A minibinder against a Streptomyces polyketide cyclase family protein

The binder covers an exposed strand near the target's N-terminus, a neighbouring helix with the loop leading into it, and a second strand and turn. The target is a Streptomyces polyketide cyclase/dehydrase/lipid transport protein, possibly one domain of it, and the binder has 73 residues. All structures and mutation effects here are inferred from computer predictions, not measured.

Target: MGTSRTPGAGESAADAHTYRMPMPRLTLTRDVSHGPLDGAWWPRCDALELELPSLVAALEPDLDAEVRVTVDPAEWPGAPHAVMAPGRAITVEPAGPGGEAHVITLDCDTVGRWVLLVVPPEESAGTAARLLAAVDDPENRLTAARMLALARTARLGGMAGERE

Starting binder: MKTLQRQLEDYLVRISQSDDNPDEFLLEYHDEDGGVNSQPVSKSVFEKFKQILKDAEYDPDANVKGYDEPYNQ

A model of the two together, with the target as the first chain:
């Protein structure tokens, strides 16, 4: 004998939370490799279990391809050693002592290596938009740390002197 | 950049609390054919998921998915 369940929002909503997997907020630079970054990514939170699946799906759609991800452990508290995603497992490793802050590195079997600026989840939409746009500038050679510093003072991008 | 929204929209993300063990939470992925993968997650991850859902309810495109600003261009 099964009990009837109310599918609406009025009863046990706290235990069954569902949404469709969101698009990552992401800019990739396709043919430009003049600086250290291959793109920028603005996660919604600091939990890799929630954020990596959509990012990896955007970069490596071949489910048979292995993906290994290197993260700055200071930016991802409680990061697991693996993240399960639809049809695959993603290996996660912490960056070593010489690793660059504010980046995530993805080593994908089919599409190669990607080094992405990680925009902190709590950044304002304006700052995040500047960062996502600036990484796509073919003249950009800035490091992740430098881009974050400039964007927070509203000096990133094409205004006055930054491109002169 | 290609539109990936269709592939991502084929998956539902769900976190539920265990009835038998209230400190256990399970993150699940489902497609039209059923569950495709799962992972145990911490209560902290569950709380962050609830915040994402709350923020999406204030998003004018929350029910259509794929709400994202021009970074997709």
């Amino acid at each position: 004998m099964g009990t009837s369940r109310t599918p609406g929002a009025g009863e046990s909503a706290a235990d069954a939370h569902t949404y469709r997997m969101p698009m990552p907020r992401l800019t990739l630079t396709r043919d430009v490799s003049h600086g250290p970054l291959d793109g920028a990514w603005w996660p919604r939170c600091d939990a890799l279990e929630l954020e990596l699946p959509s990012l990896v799906a955007a970069l490596e759609p071949d489910l048979d391809a292995e993906v290994r991800v290197t993260v700055d452990p200071a930016e991802w508290p409680g990061a697991p050693h693996a993240v399960m995603a639809p049809g695959r497992a993603i290996t996660v490793e912490p960056a070593g002592p010489g690793g660059e802050a504010h980046v995530i590195t993805l080593d994908c079997d089919t599409v190669g290596r990607w080094v992405l600026l990680v925009v902190p989840p709590e950044e304002s939409a304006g700052t995040a938009a500047r960062l996502l746009a600036a990484v796509d500038d073919p003249e950009n050679r800035l490091t992740a740390a430098r881009m974050l510093a400039l964007a927070r003072t509203a000096r990133l991008g094409g205004m006055a002197g930054e491109r002169e | 950049m290609k539109t990936l929204q269709r592939q991502l929209e084929d998956y539902l993300v769900r976190i539920s609390q265990s009835d038998d063990n209230p400190d256990e939470f399970l993150l699940e992925y489902h497609d039209e054919d059923g569950g495709v993968n799962s992972q145990p997650v911490s209560k902290s991850v569950f709380e962050k998921f609830k915040q994402i859902l709350k923020d999406a309810e204030y998003d004018p495109d929350a029910n259509v998915k794929g709400y994202d600003e021009p970074y997709n261009q």

Mutations are always in the binder, and target residues are marked as such. Each variant is built on and compared with the running best, initially the starting binder.

Q: In the binder's first strand, R14 grazes target H17 and T18. In the third, Q39 hydrogen-bonds to the backbone of target A82 and M84. Do R14G and Q39L together help or hurt?

A: They hurt predicted binding badly. G14 keeps the faint contacts, while L39 rests on target E49 and M84 without the hydrogen bonds. Leucine has no polar group to make them, and glycine may loosen the strand, so either could be responsible.

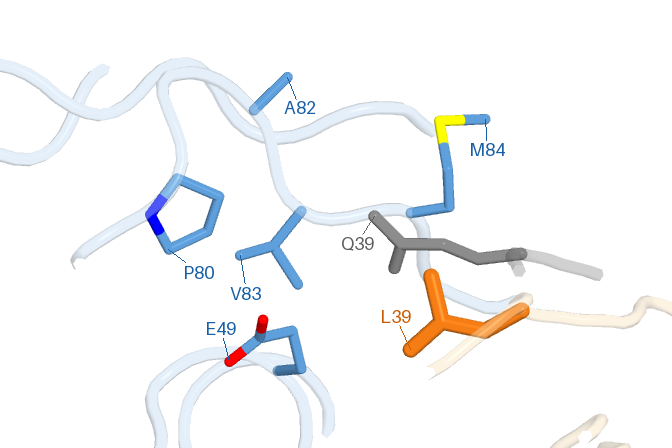
Q39L near target E49, A82 and M84, with the old side chain gray, the new one orange and target residues blue, as in all close-ups. These views use one predicted model apiece and draw its polar contacts as dashes; a bond that most other predictions lack is treated as absent in the text.

Q: First-strand V13 pairs its backbone with target Y19, while loop residue K65 has no steady contact. If the running best acquires V13P and K65A, which way would binding move?

A: Sharply downward, the model predicts. P13 pairs with target M21 instead, in a shifted pose, and A65 stays unengaged. Proline lacks the backbone NH used in strand pairing, making it the likelier cause.

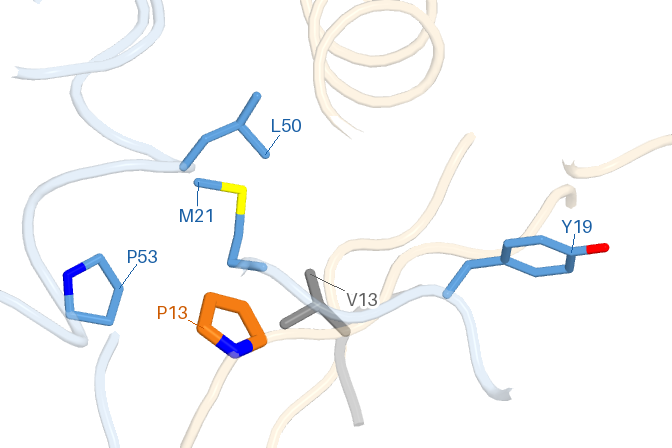
V13P near target Y19, M21 and P53.

Q: K48, in the second helix, lies against target C45 and forms a salt bridge with target D46. Does the K48W variant outperform the running best?

A: No, it is predicted to underperform by far, and no reliable pose emerges. Tryptophan cannot supply the positive charge, and its bulk may also fit poorly.

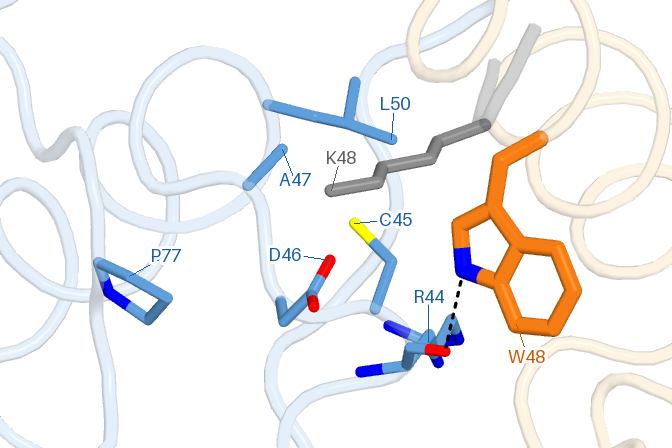
K48W near target R44, C45 and D46.

Q: Q7, in the first helix, only brushes target P61. For Q7E, what is the direction of any change in binding?

A: No clear change is predicted. E7 has no steady contact, suggesting that this peripheral position tolerates a negative charge.

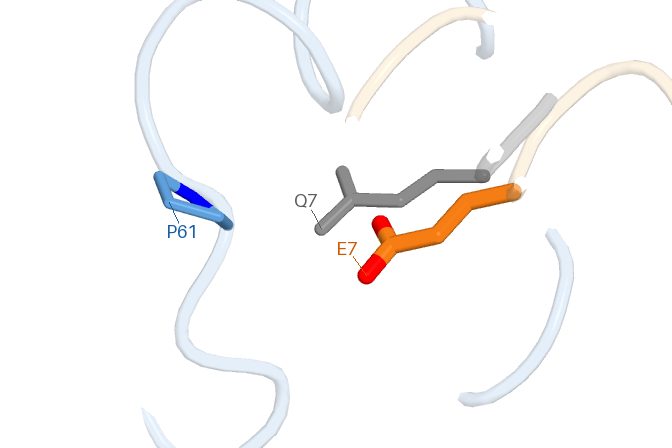
Q7E near target P61.

Q: Loop residue K65 holds no lasting contact with the target. Briefly: K65N and binding?

A: Essentially no predicted effect. N65 is equally unengaged. The lysine seems dispensable, which adds to the suspicion that proline caused the V13P/K65A loss.

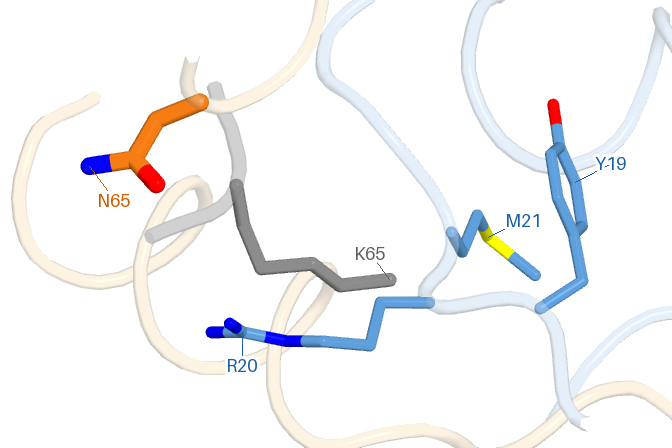
K65N with target Y19, R20 and M21.

Q: F49, in the second helix, nestles against target H17, Y19 and L50. Does F49M help or hurt?

A: It hurts predicted binding. M49 keeps target Y19 and L50 but loses H17. A broad aromatic ring probably fills this patch better than a thin, flexible chain.

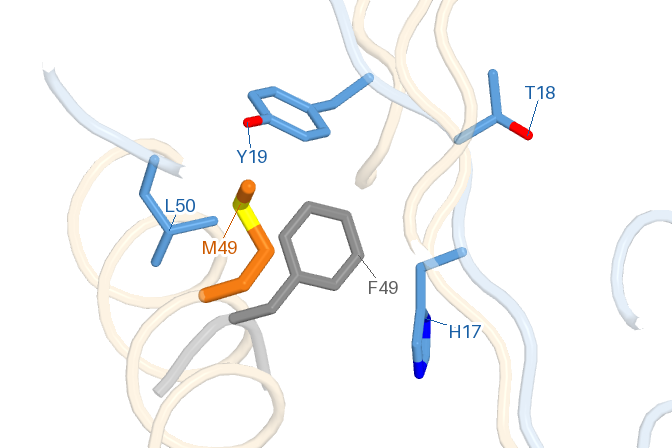
F49M near target H17, Y19 and L50.

Q: M1 has no steady contact, and first-helix L4 sits against target M23 and A58. With M1W and L4T, which way would binding move?

A: Downward, most likely. The pose shifts, W1 grazes target R30, and T4 loses the leucine's contacts. Lost hydrophobic packing or the bulky new terminus could contribute, but the pair does not separate them.

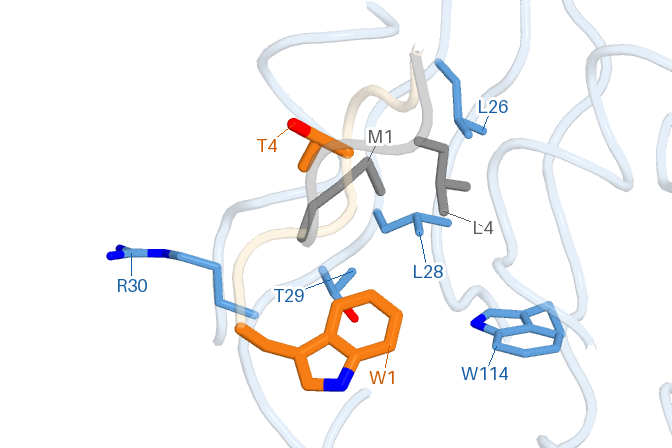
L4T and M1W with target L26, L28 and R30, the old binder overlaid on the new pose.

Q: Second-strand Y29 touches target M21, P53, A85 and P86, while loop residue D68 has no steady partner. Does the Y29E/D68A variant outperform the running best?

A: No, it underperforms in the prediction. E29 retains only target P86, and A68 skims target P22. A carboxylate plausibly suits this nonpolar patch poorly, though D68A may share the blame.

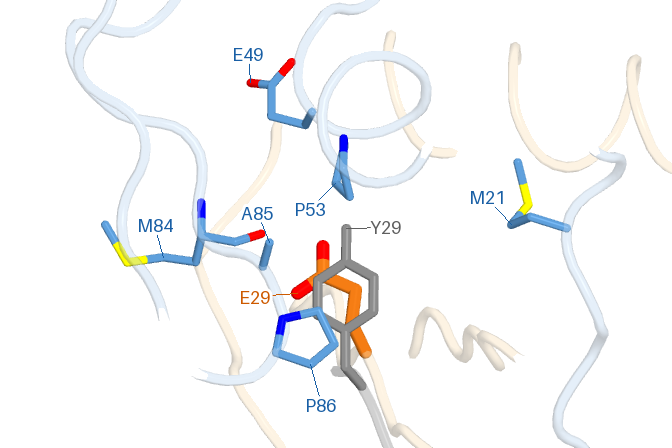
Y29E near target M21, P53, A85 and P86.

Q: First-strand Q17 brushes target D15, and third-strand S38 brushes target M84. For Q17S with S38K, what is the direction of any change?

A: Predicted binding stays about level. S17 loses its faint contact and K38 keeps its own. Neither side chain appears to carry much of the interface.

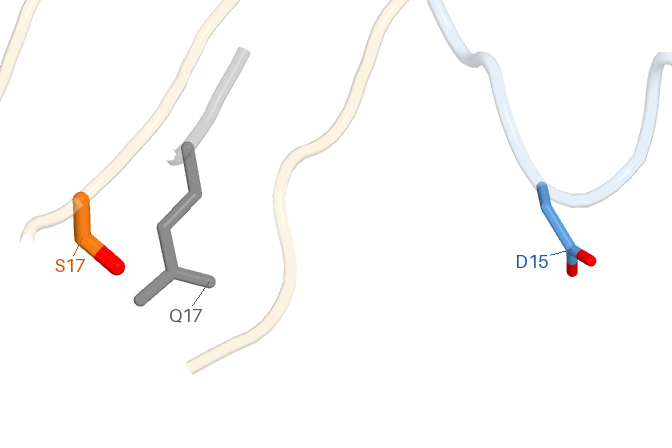
Q17S near target D15.

Q: First-strand S16 grazes target D15, and loop residue Y71 has no steady contact. Briefly: S16T plus Y71F, and binding?

A: Little or no predicted effect. T16 loses its light touch, while F71 settles against target L28. An added hydrophobic contact need not bring an overall gain.

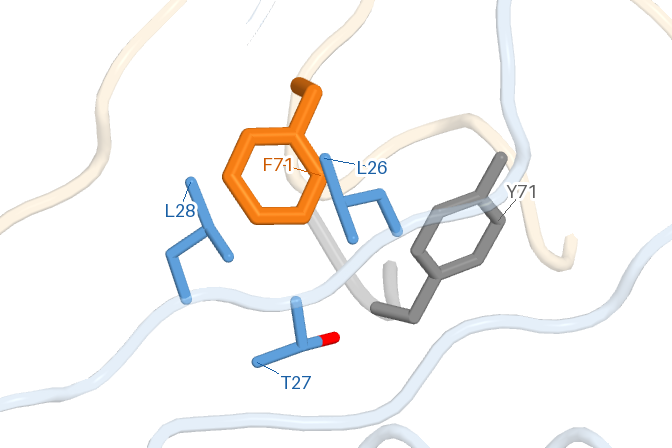
Y71F with target L26, T27 and L28, the old binder overlaid on the new pose.

Q: L4 rests on target M23 and A58, and D68 lacks a steady contact. Do L4Q and D68G help or hurt?

A: Neither, according to the model. Q4 just reaches target P61, and G68 skims target M23 and P24. Leucine therefore seems inessential here, unless D68G compensates, so lost packing alone is a doubtful explanation for the M1W/L4T result.

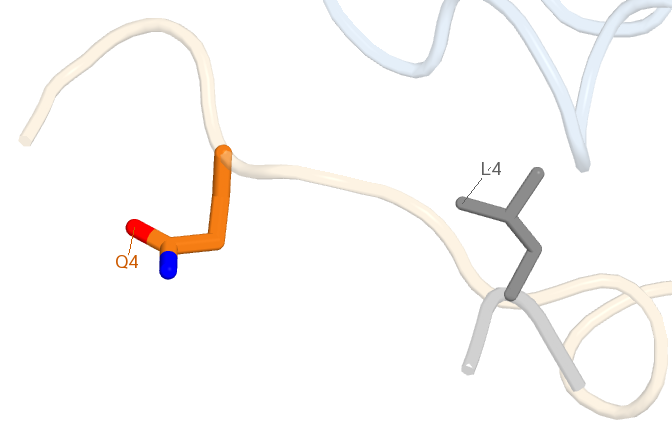
L4Q with the old binder overlaid on the new pose and no target residue near enough to draw.

Q: Second-strand L27 lies against target E49, and second-helix V45 against target A47, E49 and L50. With L27D and V45I, which way would binding move?

A: Far downward in the prediction, with no dependable pose. Aspartate could repel target E49, and the larger isoleucine could crowd its site, but neither mutation is tested alone.

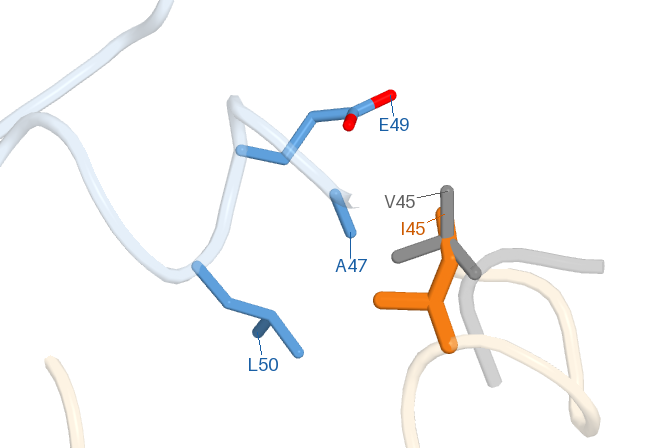
V45I near target A47, E49 and L50.

Q: Loop residue V41 touches target E49, and K48 meets target C45 and D46. Does the V41A/K48Y variant outperform the running best?

A: No, its predicted binding is much weaker. A41 loses its contact, and Y48 keeps target C45 without the salt bridge. As with K48W, removing the charge is a plausible cause, although V41A may contribute.

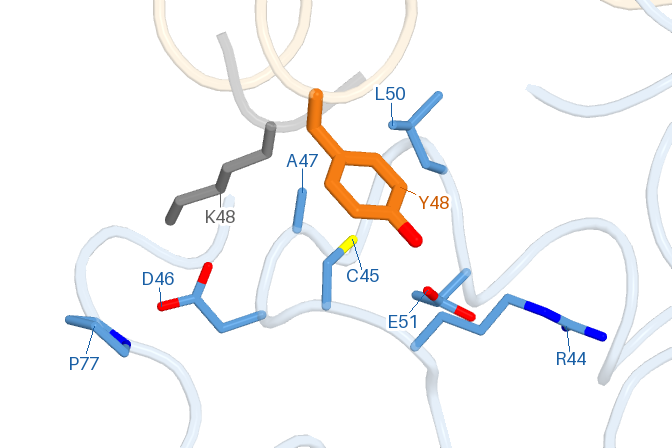
K48Y near target C45, D46 and A47.

Q: Y29 covers target M21, P53, A85 and P86. For Y29M, what is the direction of any change?

A: Upward: predicted binding improves, and this variant becomes the running best. M29 keeps target P53, A85 and P86, and the shifted pose brings binder D31 against target P86. Methionine may adapt to the patch better than tyrosine while staying nonpolar, unlike glutamate, though the contacts alone do not explain the gain.

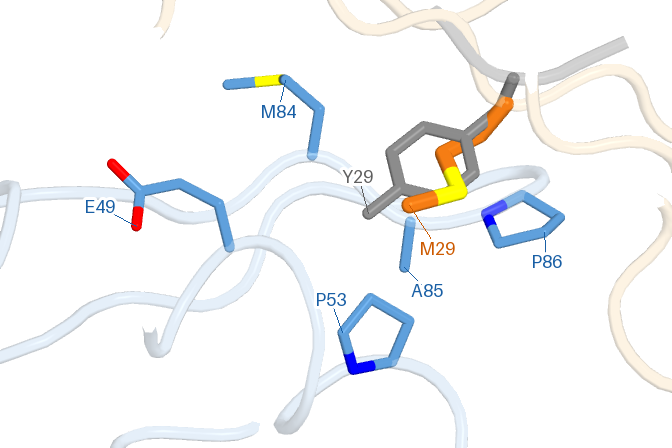
Y29M with target P53, A85 and P86, the old binder overlaid on the new pose.

Q: V45 now touches target A47 and L50, while loop residue V64 has no steady contact. Briefly: V45A plus V64A, and binding?

A: They severely impair predicted binding. A45 loses its contacts, A64 grazes target R25, and binder F49 loses target Y19. Alanine is probably too small at position 45, though V64A could also matter.

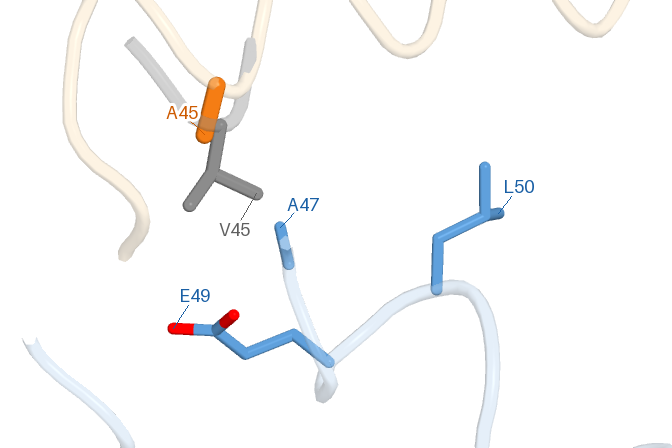
V45A near target A47, E49 and L50.

Q: In the running best, neither first-helix Q5 nor loop residue G66 has a steady contact. Do Q5Y and G66E help or hurt?

A: They help predicted binding, and both are kept. Y5 lies against target M23, E66 brushes it, and binder Y11 regains a backbone hydrogen bond with target M21. An aromatic ring suits methionine's nonpolar side chain, but the credit belongs to the pair.

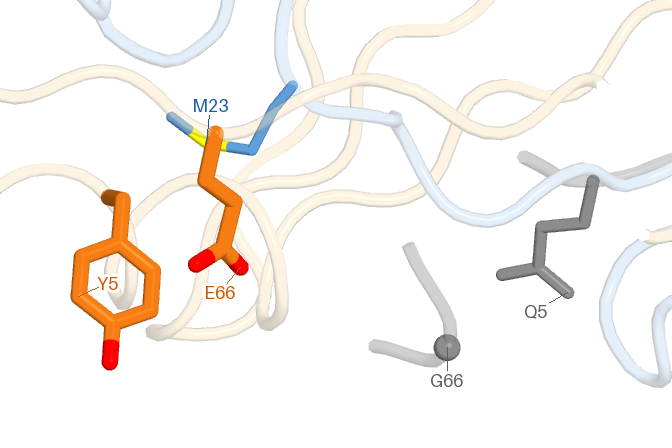
Q5Y and G66E near target M23, the old binder overlaid on the new pose.

The best design overall carries Q5Y, Y29M and G66E. It has a confidently modelled interface and is predicted to bind better than the starting binder.

Final binder: MKTLYRQLEDYLVRISQSDDNPDEFLLEMHDEDGGVNSQPVSKSVFEKFKQILKDAEYDPDANVKEYDEPYNQ

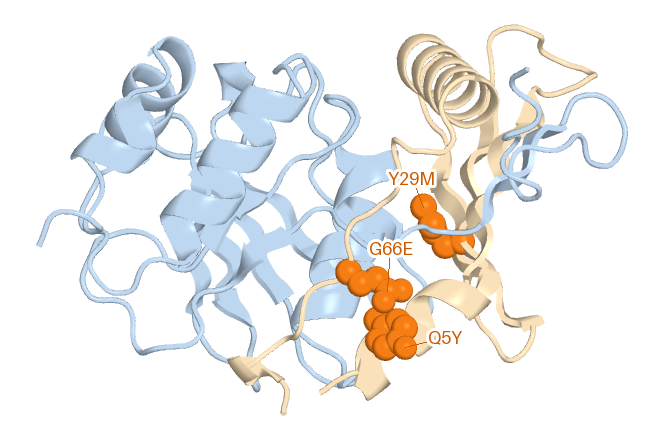
The final complex, with the target pale blue, the binder pale orange and the changed side chains as orange spheres.

The predictions favor a binder whose first strand pairs with the target's exposed strand, with binder Y11, V13, I15 and Q17 bonding to the backbone of target M21, Y19, H17 and D15. In the second helix, they favor lysine at 48 for target D46, phenylalanine at 49 for target H17, Y19 and L50, and probably valine at 45. On the other strands, they favor methionine at 29 against target P53, A85 and P86, and probably a hydrogen-bonding glutamine at 39. Tyrosine at 5, beside target M23, is favored in combination with glutamate at 66.

The clearest things to avoid are tryptophan at 48 and methionine at 49. Evidence from paired mutations also argues against proline in the pairing strand, acidic side chains at 27 or 29, and resizing V45. Binder positions 7, 16, 17, 38, 65 and 71 appear more forgiving.